# Learning from Mutations: An Antibody Fv Against a Bacterial Zinc Protease

The target is an ATP-dependent zinc protease from Bacteria.

Target, whose residues are written below without a prefix: MALKSPKSSAATKANRAAADSAARPPRKKKKKIIGWREWVRLPDLGIQRIKAKIDTGARTSALHAHKVAPFTKDSAAYVRFTVHPIQRQRKPEIVCVALVIDERVITHSGGRSEHRYVIRTTMKLGKSRWPVELTLTNRDQMGFRMLIGRQALRRRYLVDPGRSFVVRKKKAKKRRRRAQ

Starting design, an antibody Fv with a heavy chain (H:) and a light chain (L:), each numbered sequentially from its own first residue: VH: EVQLQQSGPELVQPGASVKISCKTSGYTSTAKFIHWVKQSHGKSLEWIGGISFSTGKASYKQSFKDKATLTVDKSSSTAYMELNSLTSEDSAVYYCATFFFPYWGQGTLVTVSA VL: DILLTQSPAILSVSPGERVSFSCRASQSIDFRLHWFQQRINGSPRLLIEYINKLASGIPSRFSGSGSGTDFTLTINSVESEDIADYYCQQFDGTSITFGSGTKLEIK

Predicted starting complex, target first:
């Protein structure tokens, strides 16, 4: 059985390098305000627009995924999965591949085990982009396909629970296109 | 090349405990989760549980919850499984395996003599 | 838990023959079904992932098929090195179970 020594995969290297170089630092400026829900992009997953709920009660962000299929390529762990980014619609259907950084096995109260995978990918919110970790979940989270946890927001944002879609200069134009 | 090296065979008395090791080597960071599988004489393969090196958190099949304890040592890249209160029904070969099951250890024979 | 029943328990064939291994699930499986080979005194070896995808390094004489509750592993032309036990496995994210196994013997 011939197995190659693992090298930094192109996906692993690209994701980390982009994350490390693009995701810098809290500036001396004050943290920006975001609402309790926002539109985000996940460009490395090919997701142009997904509604995310801010969940400061969770450390790690979550993404609702279907057909989750882990695999190995070039001695690195990946997962292929499908996302339906528009709530209550099965289209568009986006097939994604991402580097896996962790696997967790959750045992439910019936004794059943659930395997969850943690991926690392780039999140874009407004003009800002940085690396985040996402746990792939097999269930919708109260009608949201994506939750953003504390790890992704730390040192970047303050959350206004009374506002929605605050980071929307381009998104606001898209939302108001019909009025133009 | 990813390899999983398990500790050697164990001959133990009923009621005792045994601790099996699984050392990972030749990997990048992809071997960060270890599954454990039991194979009884006569060929059944049965998942016991798994553990994350990054969090140290283990999960178990319900039937093994009171039988097995999984731990990891990050500094040595070694996973461990301890089996307690051994009976003849615990006599088996025990395997560790990586994420997605493409890499398996060589197996550890545990024999519980009456 | 999904029960995987393999039949027959033993297959005995001549070199060069086509052989098929049956795996039946107690409930429908979407796509997370793998096949493993285990030679005498060896560890399990991944052959087929996700019903029909050859794992790395596996010869093309192996193939997988099936859907729902019925799955098949096929060796198109059996070779002596294929003497082994064969297991199906389901992995749906809620449980991991293995089939009862089928032993392949070569006459």
């Amino acid at each position: 059985m011939a197995l190659k020594s693992p090298k930094s995969s192109a996906a692993t290297k690209a994701n980390r390098a982009a994350a490390d170089s693009a995701a810098r630092p809290p500036r001396k400026k004050k943290k920006k305000i975001i609402g309790w829900r926002e539109w985000v992009r996940l460009p490395d997953l090919g997701i142009q627009r997904i509604k995310a709920k801010i969940d400061t009660g969770a450390r790690t962000s979550a993404l609702h995924a279907h057909k989750v299929a882990p695999f190995t390529k070039d001695s690195a762990a990946y997962v292929r999965f499908t996302v339906h980014p528009i709530q209550r619609q099965r289209k568009p259907e986006i097939v994604c591949v991402a580097l896996v950084i962790d696997e967790r096995v959750i045992t439910h109260s019936g004794g059943r085990s659930e395997h969850r995978y943690v991926i690392r990918t780039t999140m874009k919110l407004g003009k800002s982009r940085w690396p985040v970790e996402l746990t792939l979940t097999n269930r919708d989270q109260m009608g949201f396909r994506m939750l953003i946890g504390r790890q992704a927001l730390r040192r970047r944002y303050l959350v206004d629970p009374g506002r929605s879609f605050v980071v929307r200069k381009k998104k606001a134009k898209k939302r108001r296109r019909r009025a133009q | 090349e990813v390899q999983l090296q398990q500790s050697g065979p164990e001959l133990v008395q009923p009621g005792a405990s045994v601790k099996i090791s699984c050392k990972t080597s030749g990997y990048t960071s992809t071997a960060k989760f270890i599954h454990w599988v039991k194979q009884s004489h006569g060929k059944s393969l049965e998942w016991i549980g798994g553990i994350s090196f990054s969090t140290g958190k283990a999960s178990y099949k319900q039937s093994f919850k009171d039988k097995a304890t999984l731990t990891v040592d990050k500094s040595s890249s070694t996973a461990y499984m301890e089996l307690n209160s051994l009976t003849s029904e615990d006599s088996a070969v025990y395997y560790c395996a990586t994420f997605f099951f493409p890499y398996w250890g060589q197996g550890t024979l545990v024999t519980v003599s009456a | 838990d999904i029960l995987l029943t393999q039949s027959p328990a033993i297959l005995s064939v001549s070199p060069g023959e086509r052989v098929s291994f049956s795996c039946r699930a107690s409930q429908s499986i979407d796509f997370r079904l793998h096949w493993f080979q285990q030679r005498i005194n060896g560890s399990p070896r991944l052959l087929i992932e996700y019903i029909n995808k050859l794992a790395s390094g596996i010869p093309s004489r192996f193939s997988g098929s099936g859907s729902g509750t019925d799955f098949t592993l096929t060796i198109n032309s059996v070779e002596s090195e294929d003497i082994a036990d064969y297991y199906c496995q389901q992995f749906d994210g809620t449980s991991i179970t293995f089939g009862s196994g089928t032993k392949l013997e070569i006459k």

Every structure here is computed, and every effect on binding comes from a structure prediction model's scoring of the interface, not from a measurement.

## 1. L:D30L

L:D30 sits in CDR-L1, where its acidic side chain forms a salt bridge with K67, a basic residue in a loop of the target. The mutation replaces it with leucine, which is similar in size but uncharged and greasy.

Applied to this binder, L:D30L is predicted to be severely detrimental to binding the target. The model no longer settles on a placement it trusts, so there are no new contacts to read. The likely reason is charge: leucine cannot pair with K67, and it leaves that lysine without its acidic partner. The working design keeps L:D30.

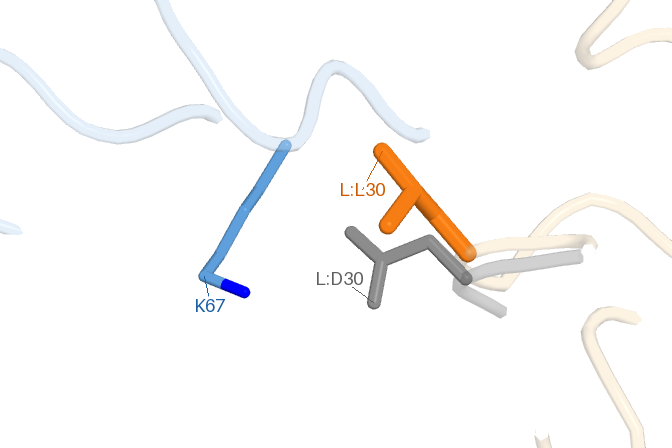
Close-up of L:D30L laid onto the earlier design's pose, with the old side chain in gray, the new one in orange and target residue K67 in blue. Here and below, any dashes link polar atoms that lie close in one sampled model; the text goes by what most predictions agree on, which may be fewer bonds.

## 2. H:F99L

H:F99 lies in CDR-H3 and touches a broad patch of the target: P70, A77, V100, E103 and Y117. Leucine is also hydrophobic, but it is smaller and has no aromatic ring.

Carrying H:F99L, the mutant is predicted to bind worse than the working design. L99 keeps only its contact with E103. Nearby, H:Y103 picks up packing against T72, while H:S59 loses its hydrogen bond to the backbone of V105. The simplest inference is that leucine is too small to cover the patch that the phenylalanine ring covers. H:F99 stays.

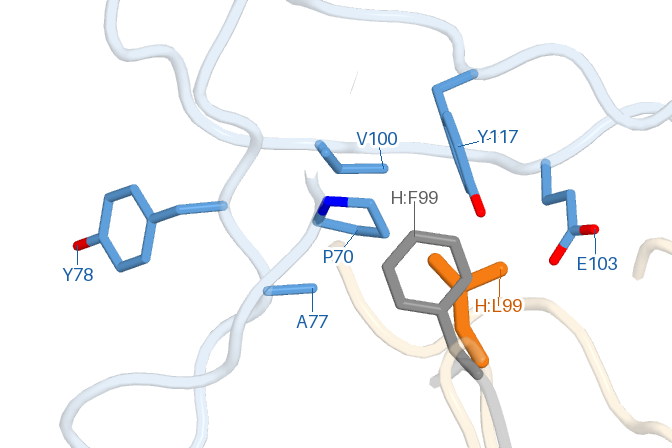
Close-up of H:F99L with target residues P70, A77, Y78, V100, E103 and Y117.

## 3. H:S52F

H:S52, in CDR-H2, is a small polar residue that hydrogen-bonds to D102 on a target strand. The mutation puts a large, nonpolar phenylalanine in its place.

Under H:S52F, predicted affinity for the target goes down, and by a large margin. The modelled complex is too uncertain for any contact of F52 to be described. Phenylalanine cannot make the serine's hydrogen bond, and it brings much more bulk to a spot beside an acidic residue; either could account for the loss. H:S52 is retained.

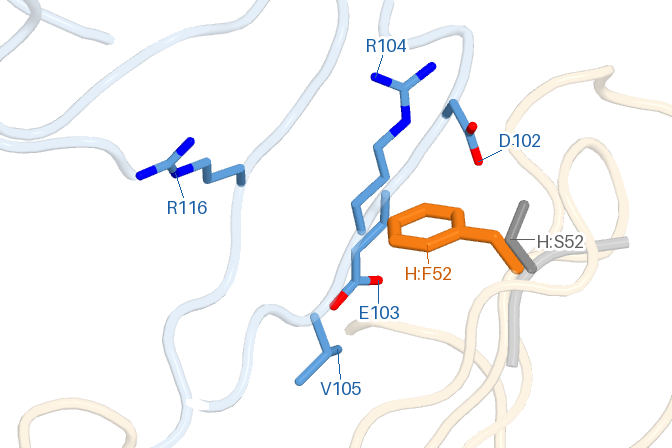
Close-up of H:S52F laid onto the earlier design's pose, with target residues D102, E103, R104, V105 and R116.

## 4. L:F31E with L:F91S

This mutant changes two light-chain aromatics at once. L:F31, in CDR-L1, packs against K67, V68 and A69. L:F91, in CDR-L3, packs against P70 and H115. The first becomes a negatively charged glutamate, the second a small polar serine.

In this binder, the pair L:F31E and L:F91S is predicted to reduce binding drastically. Again the model offers no dependable arrangement of the two chains against the target. Two hydrophobic surfaces vanish together, which plausibly hurts, but this mutant cannot say how much each mutation contributes. Neither is carried forward.

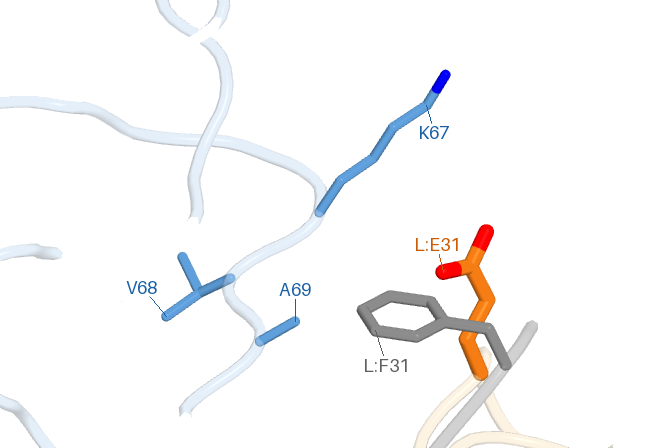
Close-up of L:F31E with target residues K67, V68 and A69.

## 5. L:F31Q

Here L:F31 is changed alone. Its ring still packs against K67, V68 and A69 in the working design, and the replacement, glutamine, is polar but uncharged.

Seemingly, the L:F31Q mutant's predicted affinity for the target, compared with that of the working design, is about the same. Q31 makes no lasting contact of its own. Elsewhere, H:S29 gains a hydrogen bond to the backbone of A77, and H:S59 loses the one it makes to the backbone of V105. The phenylalanine's packing therefore appears to be worth little by itself, or its loss is offset by such small shifts. With no clear gain, L:F31 remains.

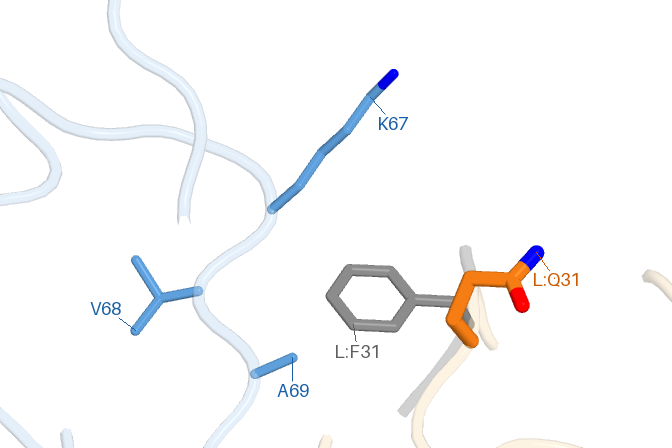
Close-up of L:F31Q with target residues K67, V68 and A69.

## 6. L:G93P

L:G93 is in CDR-L3. Having no side chain, it meets the target through its backbone, which hydrogen-bonds with the backbone of E114. The mutation introduces proline, the most conformationally restricted of the amino acids.

Applied to this binder, L:G93P is predicted to be beneficial for binding the target. The backbone hydrogen bond survives but changes partner, from E114 to its neighbor H115. One bond replaces another, so the contacts alone do not explain the improvement. L:G93P joins the working design.

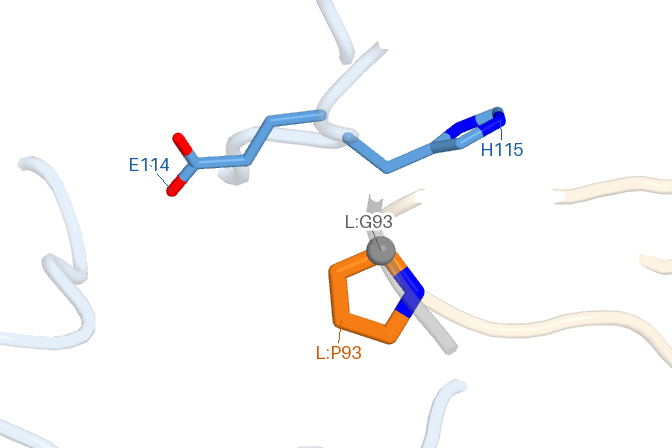
Close-up of L:G93P with target residues E114 and H115.

## 7. H:A31R

H:A31, in CDR-H1, makes small hydrophobic contacts with V100 and I101. Arginine is far longer and positively charged.

Carrying H:A31R, the mutant is predicted to bind about as well as the working design. R31 finds no stable partner on the target, and the alanine's contacts are gone. The inference is modest: the little methyl group contributes too little for its loss to show. The working design keeps H:A31.

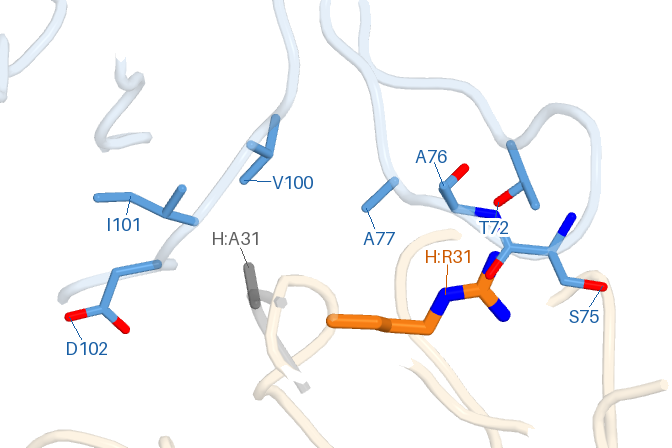
Close-up of H:A31R with target residues T72, S75, A76, A77, V100, I101 and D102.

## 8. L:Y50F

L:Y50, in CDR-L2, does two jobs. It packs against A69 and P70, and its side chain hydrogen-bonds to the backbone of P70. Phenylalanine keeps the aromatic ring and removes only the hydroxyl group.

Under L:Y50F, predicted affinity for the target drops sharply. No reliable pose emerges, so F50's own contacts are unknown. Because the two side chains differ only by that hydroxyl, the lost hydrogen bond to P70 is the natural suspect. L:Y50 stays in place.

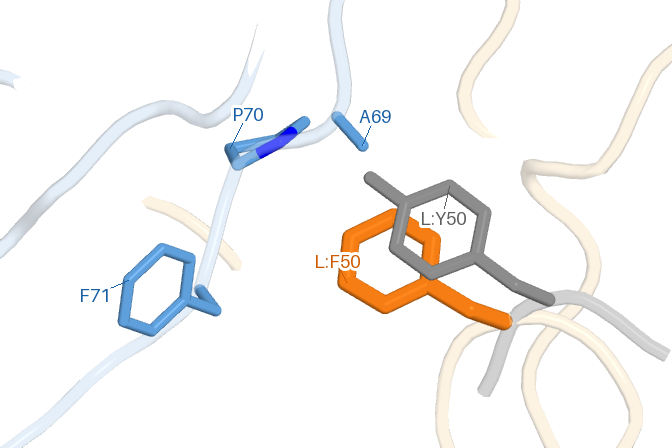
Close-up of L:Y50F with target residues A69, P70 and F71.

## 9. L:R32Y

L:R32, in CDR-L1, hydrogen-bonds through its side chain to the backbone of V68, in a target loop. Tyrosine can also hydrogen-bond, but it trades the positive charge for an aromatic ring.

In this binder, L:R32Y is predicted to boost binding. Y32 preserves the hydrogen bond to the backbone of V68 and adds packing against that same valine. A likely reason is that an aromatic ring suits a hydrophobic neighbor better than a charged group does. L:R32Y is carried forward alongside L:G93P.

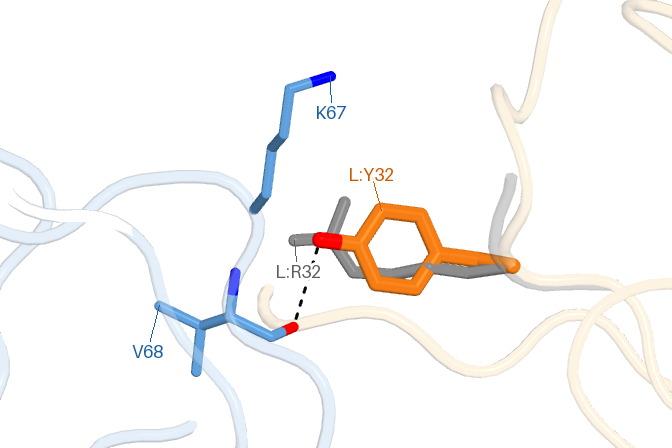
Close-up of L:R32Y with target residues K67 and V68.

## 10. L:F91L

L:F91 returns, this time by itself. In the current working design its contacts with P70 and Y117 are only slight. Leucine keeps the hydrophobic character but loses the ring.

Seemingly, the L:F91L mutant's predicted affinity for the target, compared with that of the working design, is lower. L91 holds no consistent contact with the target. The smaller, nonaromatic side chain probably falls short of what the phenylalanine reaches, though the contacts lost are so light that they explain the result only in part. L:F91 is kept.

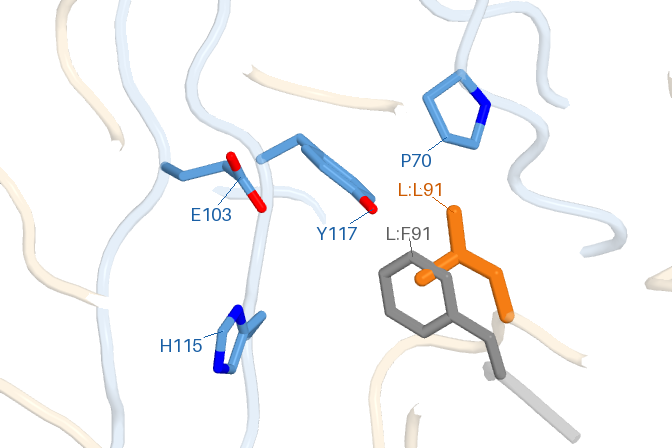
Close-up of L:F91L with target residues P70, E103, H115 and Y117.

## 11. H:P102A

H:P102, in CDR-H3, packs against T72 on a target strand. Alanine is smaller and lacks proline's rigid ring.

Applied to this binder, H:P102A is predicted to be beneficial for binding the target. A102 itself only grazes T72, but its neighbors shift. H:F99 now packs against T72 and S75, giving up P70 and V100, while H:S52 exchanges its hydrogen bond to D102 for one to the backbone of E103. The gain seems to come from this resettling rather than from alanine's own contact. H:P102A enters the working design.

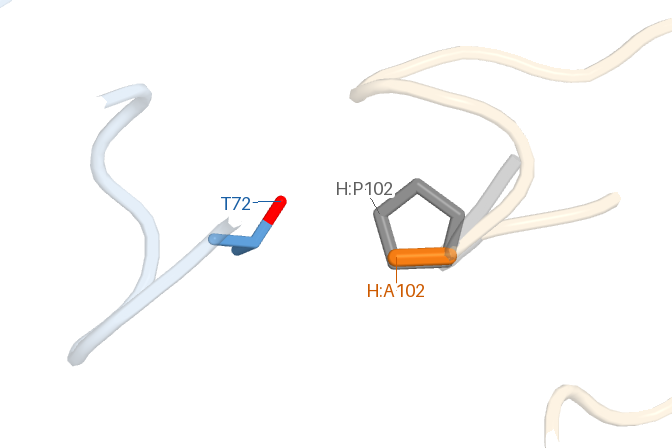
Close-up of H:P102A, with the old binder laid onto the new pose and target residue T72.

## 12. H:K32R with H:F33L

Two neighbors in CDR-H1 change together. H:K32 has no lasting contact with the target, and its replacement, arginine, keeps the positive charge. H:F33 packs against E103, V105 and H115, and it becomes the smaller leucine.

Carrying H:K32R and H:F33L, the mutant is predicted to bind better than the working design. R32 packs against A77 and V100, hydrogen-bonds to the backbone of V100 and forms a salt bridge with E103. L33 holds on to E103 and H115 but not V105. Around them, H:A102 packs against T72, H:Y103 hydrogen-bonds to S75 and L:T94 packs against E114, while H:S59 loses its packing on V105 and H:F99 its packing on S75. The opposite charges of R32 and E103 suggest one source of the gain, but the mutations are never separated, so neither earns the credit alone. Both are carried forward.

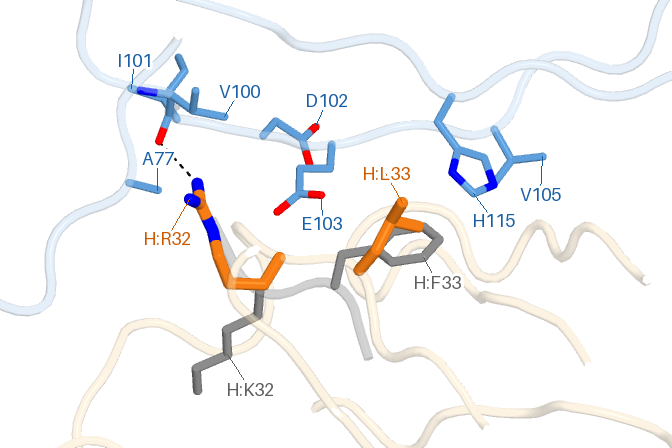
Close-up of H:F33L and H:K32R with target residues A77, V100, I101, D102, E103, V105 and H115.

## 13. H:K57R

H:K57, in CDR-H2, makes only marginal contact with V105. Arginine has the same charge and a slightly larger head group.

Under H:K57R, predicted affinity for the target holds roughly steady. R57 touches V105 as lightly as the lysine did. Like charge and like contact give a like result. H:K57 stays.

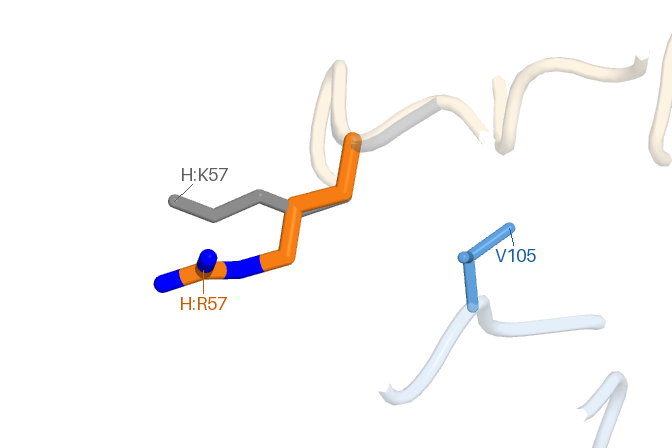
Close-up of H:K57R, with the old binder laid onto the new pose and target residue V105.

## 14. H:F100Q

H:F100, in CDR-H3, packs against P70, F71, A77, E103 and Y117. Glutamine is polar and has no ring.

In this binder, H:F100Q is predicted to reduce binding. Q100 keeps only P70. The disturbance spreads: H:R32 loses its salt bridge with E103 and both its packing and its hydrogen bond at V100. H:Y27 gains packing on S75, H:L33 gains packing on V105, and H:A31 gains a backbone hydrogen bond with E103, yet these do not make up the difference. Glutamine seems a poor substitute for an aromatic ring on this largely hydrophobic patch. H:F100 remains.

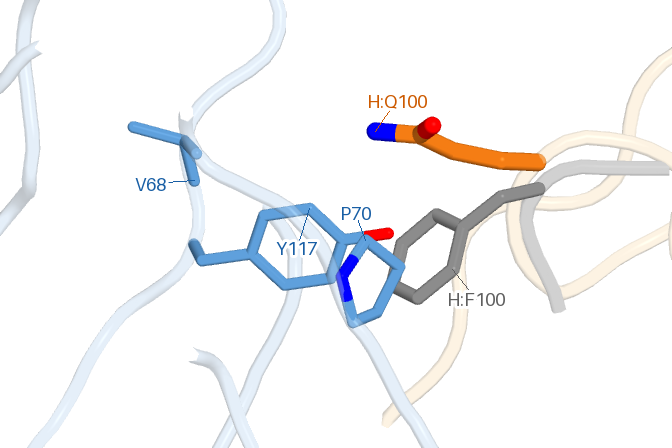
Close-up of H:F100Q, with the old binder laid onto the new pose and target residues V68, P70 and Y117.

## The final design

The best design carries L:G93P, L:R32Y, H:P102A, H:K32R and H:F33L, and it is predicted to bind far better than the starting design.

Final design, heavy and light chains: VH: EVQLQQSGPELVQPGASVKISCKTSGYTSTARLIHWVKQSHGKSLEWIGGISFSTGKASYKQSFKDKATLTVDKSSSTAYMELNSLTSEDSAVYYCATFFFAYWGQGTLVTVSA VL: DILLTQSPAILSVSPGERVSFSCRASQSIDFYLHWFQQRINGSPRLLIEYINKLASGIPSRFSGSGSGTDFTLTINSVESEDIADYYCQQFDPTSITFGSGTKLEIK

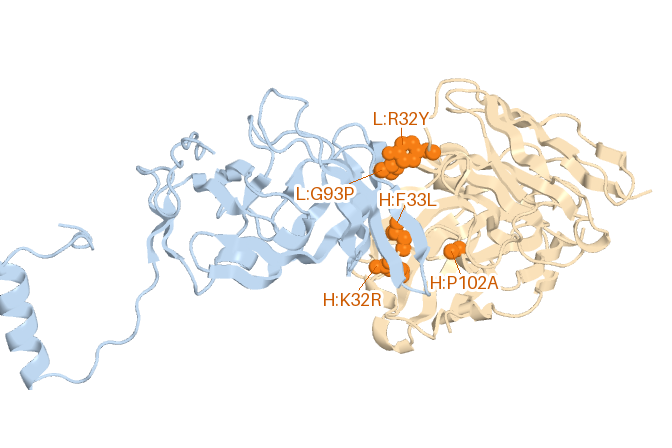
The whole final complex, with the target in pale blue, the binder in pale orange and the side chains that differ from the start as orange spheres.

## What this target wants from a binder

The predictions favor aromatic side chains in CDR-H3 for the patch around P70, A77, E103 and Y117. Leucine at H:99 and glutamine at H:100 both cost affinity in the model. At H:102, small alanine is preferred to proline, apparently because its neighbors settle better.

In CDR-L1, the predictions favor an acid at L:30 to pair with K67, and tyrosine at L:32 to meet V68. L:50 calls for tyrosine specifically, since the ring without its hydroxyl is not enough. L:91 favors phenylalanine over leucine. L:31 is more forgiving: glutamine is tolerated, while glutamate was tried only together with L:F91S, so its own effect is unknown. Proline is favored over glycine at L:93, for reasons the contacts leave open.

In CDR-H2, a small polar residue suits H:52, near D102 and E103, and bulky phenylalanine is best avoided. In CDR-H1, arginine at H:32 with leucine at H:33 is favored as a pair. The salt bridge to E103 makes the arginine attractive, but its separate value is untested. H:31 and H:57 appear to have little influence, at least for the arginine tried at each.

One opening remains. L:K53 lies close to R80, a pairing of like charges that was never varied, so a neutral or acidic residue there would be a reasonable next test. Overall, the predictions favor matching the target's charges with opposite ones, covering its hydrophobic patch with rings, and avoiding changes that remove a hydrogen bond or salt bridge without replacing it.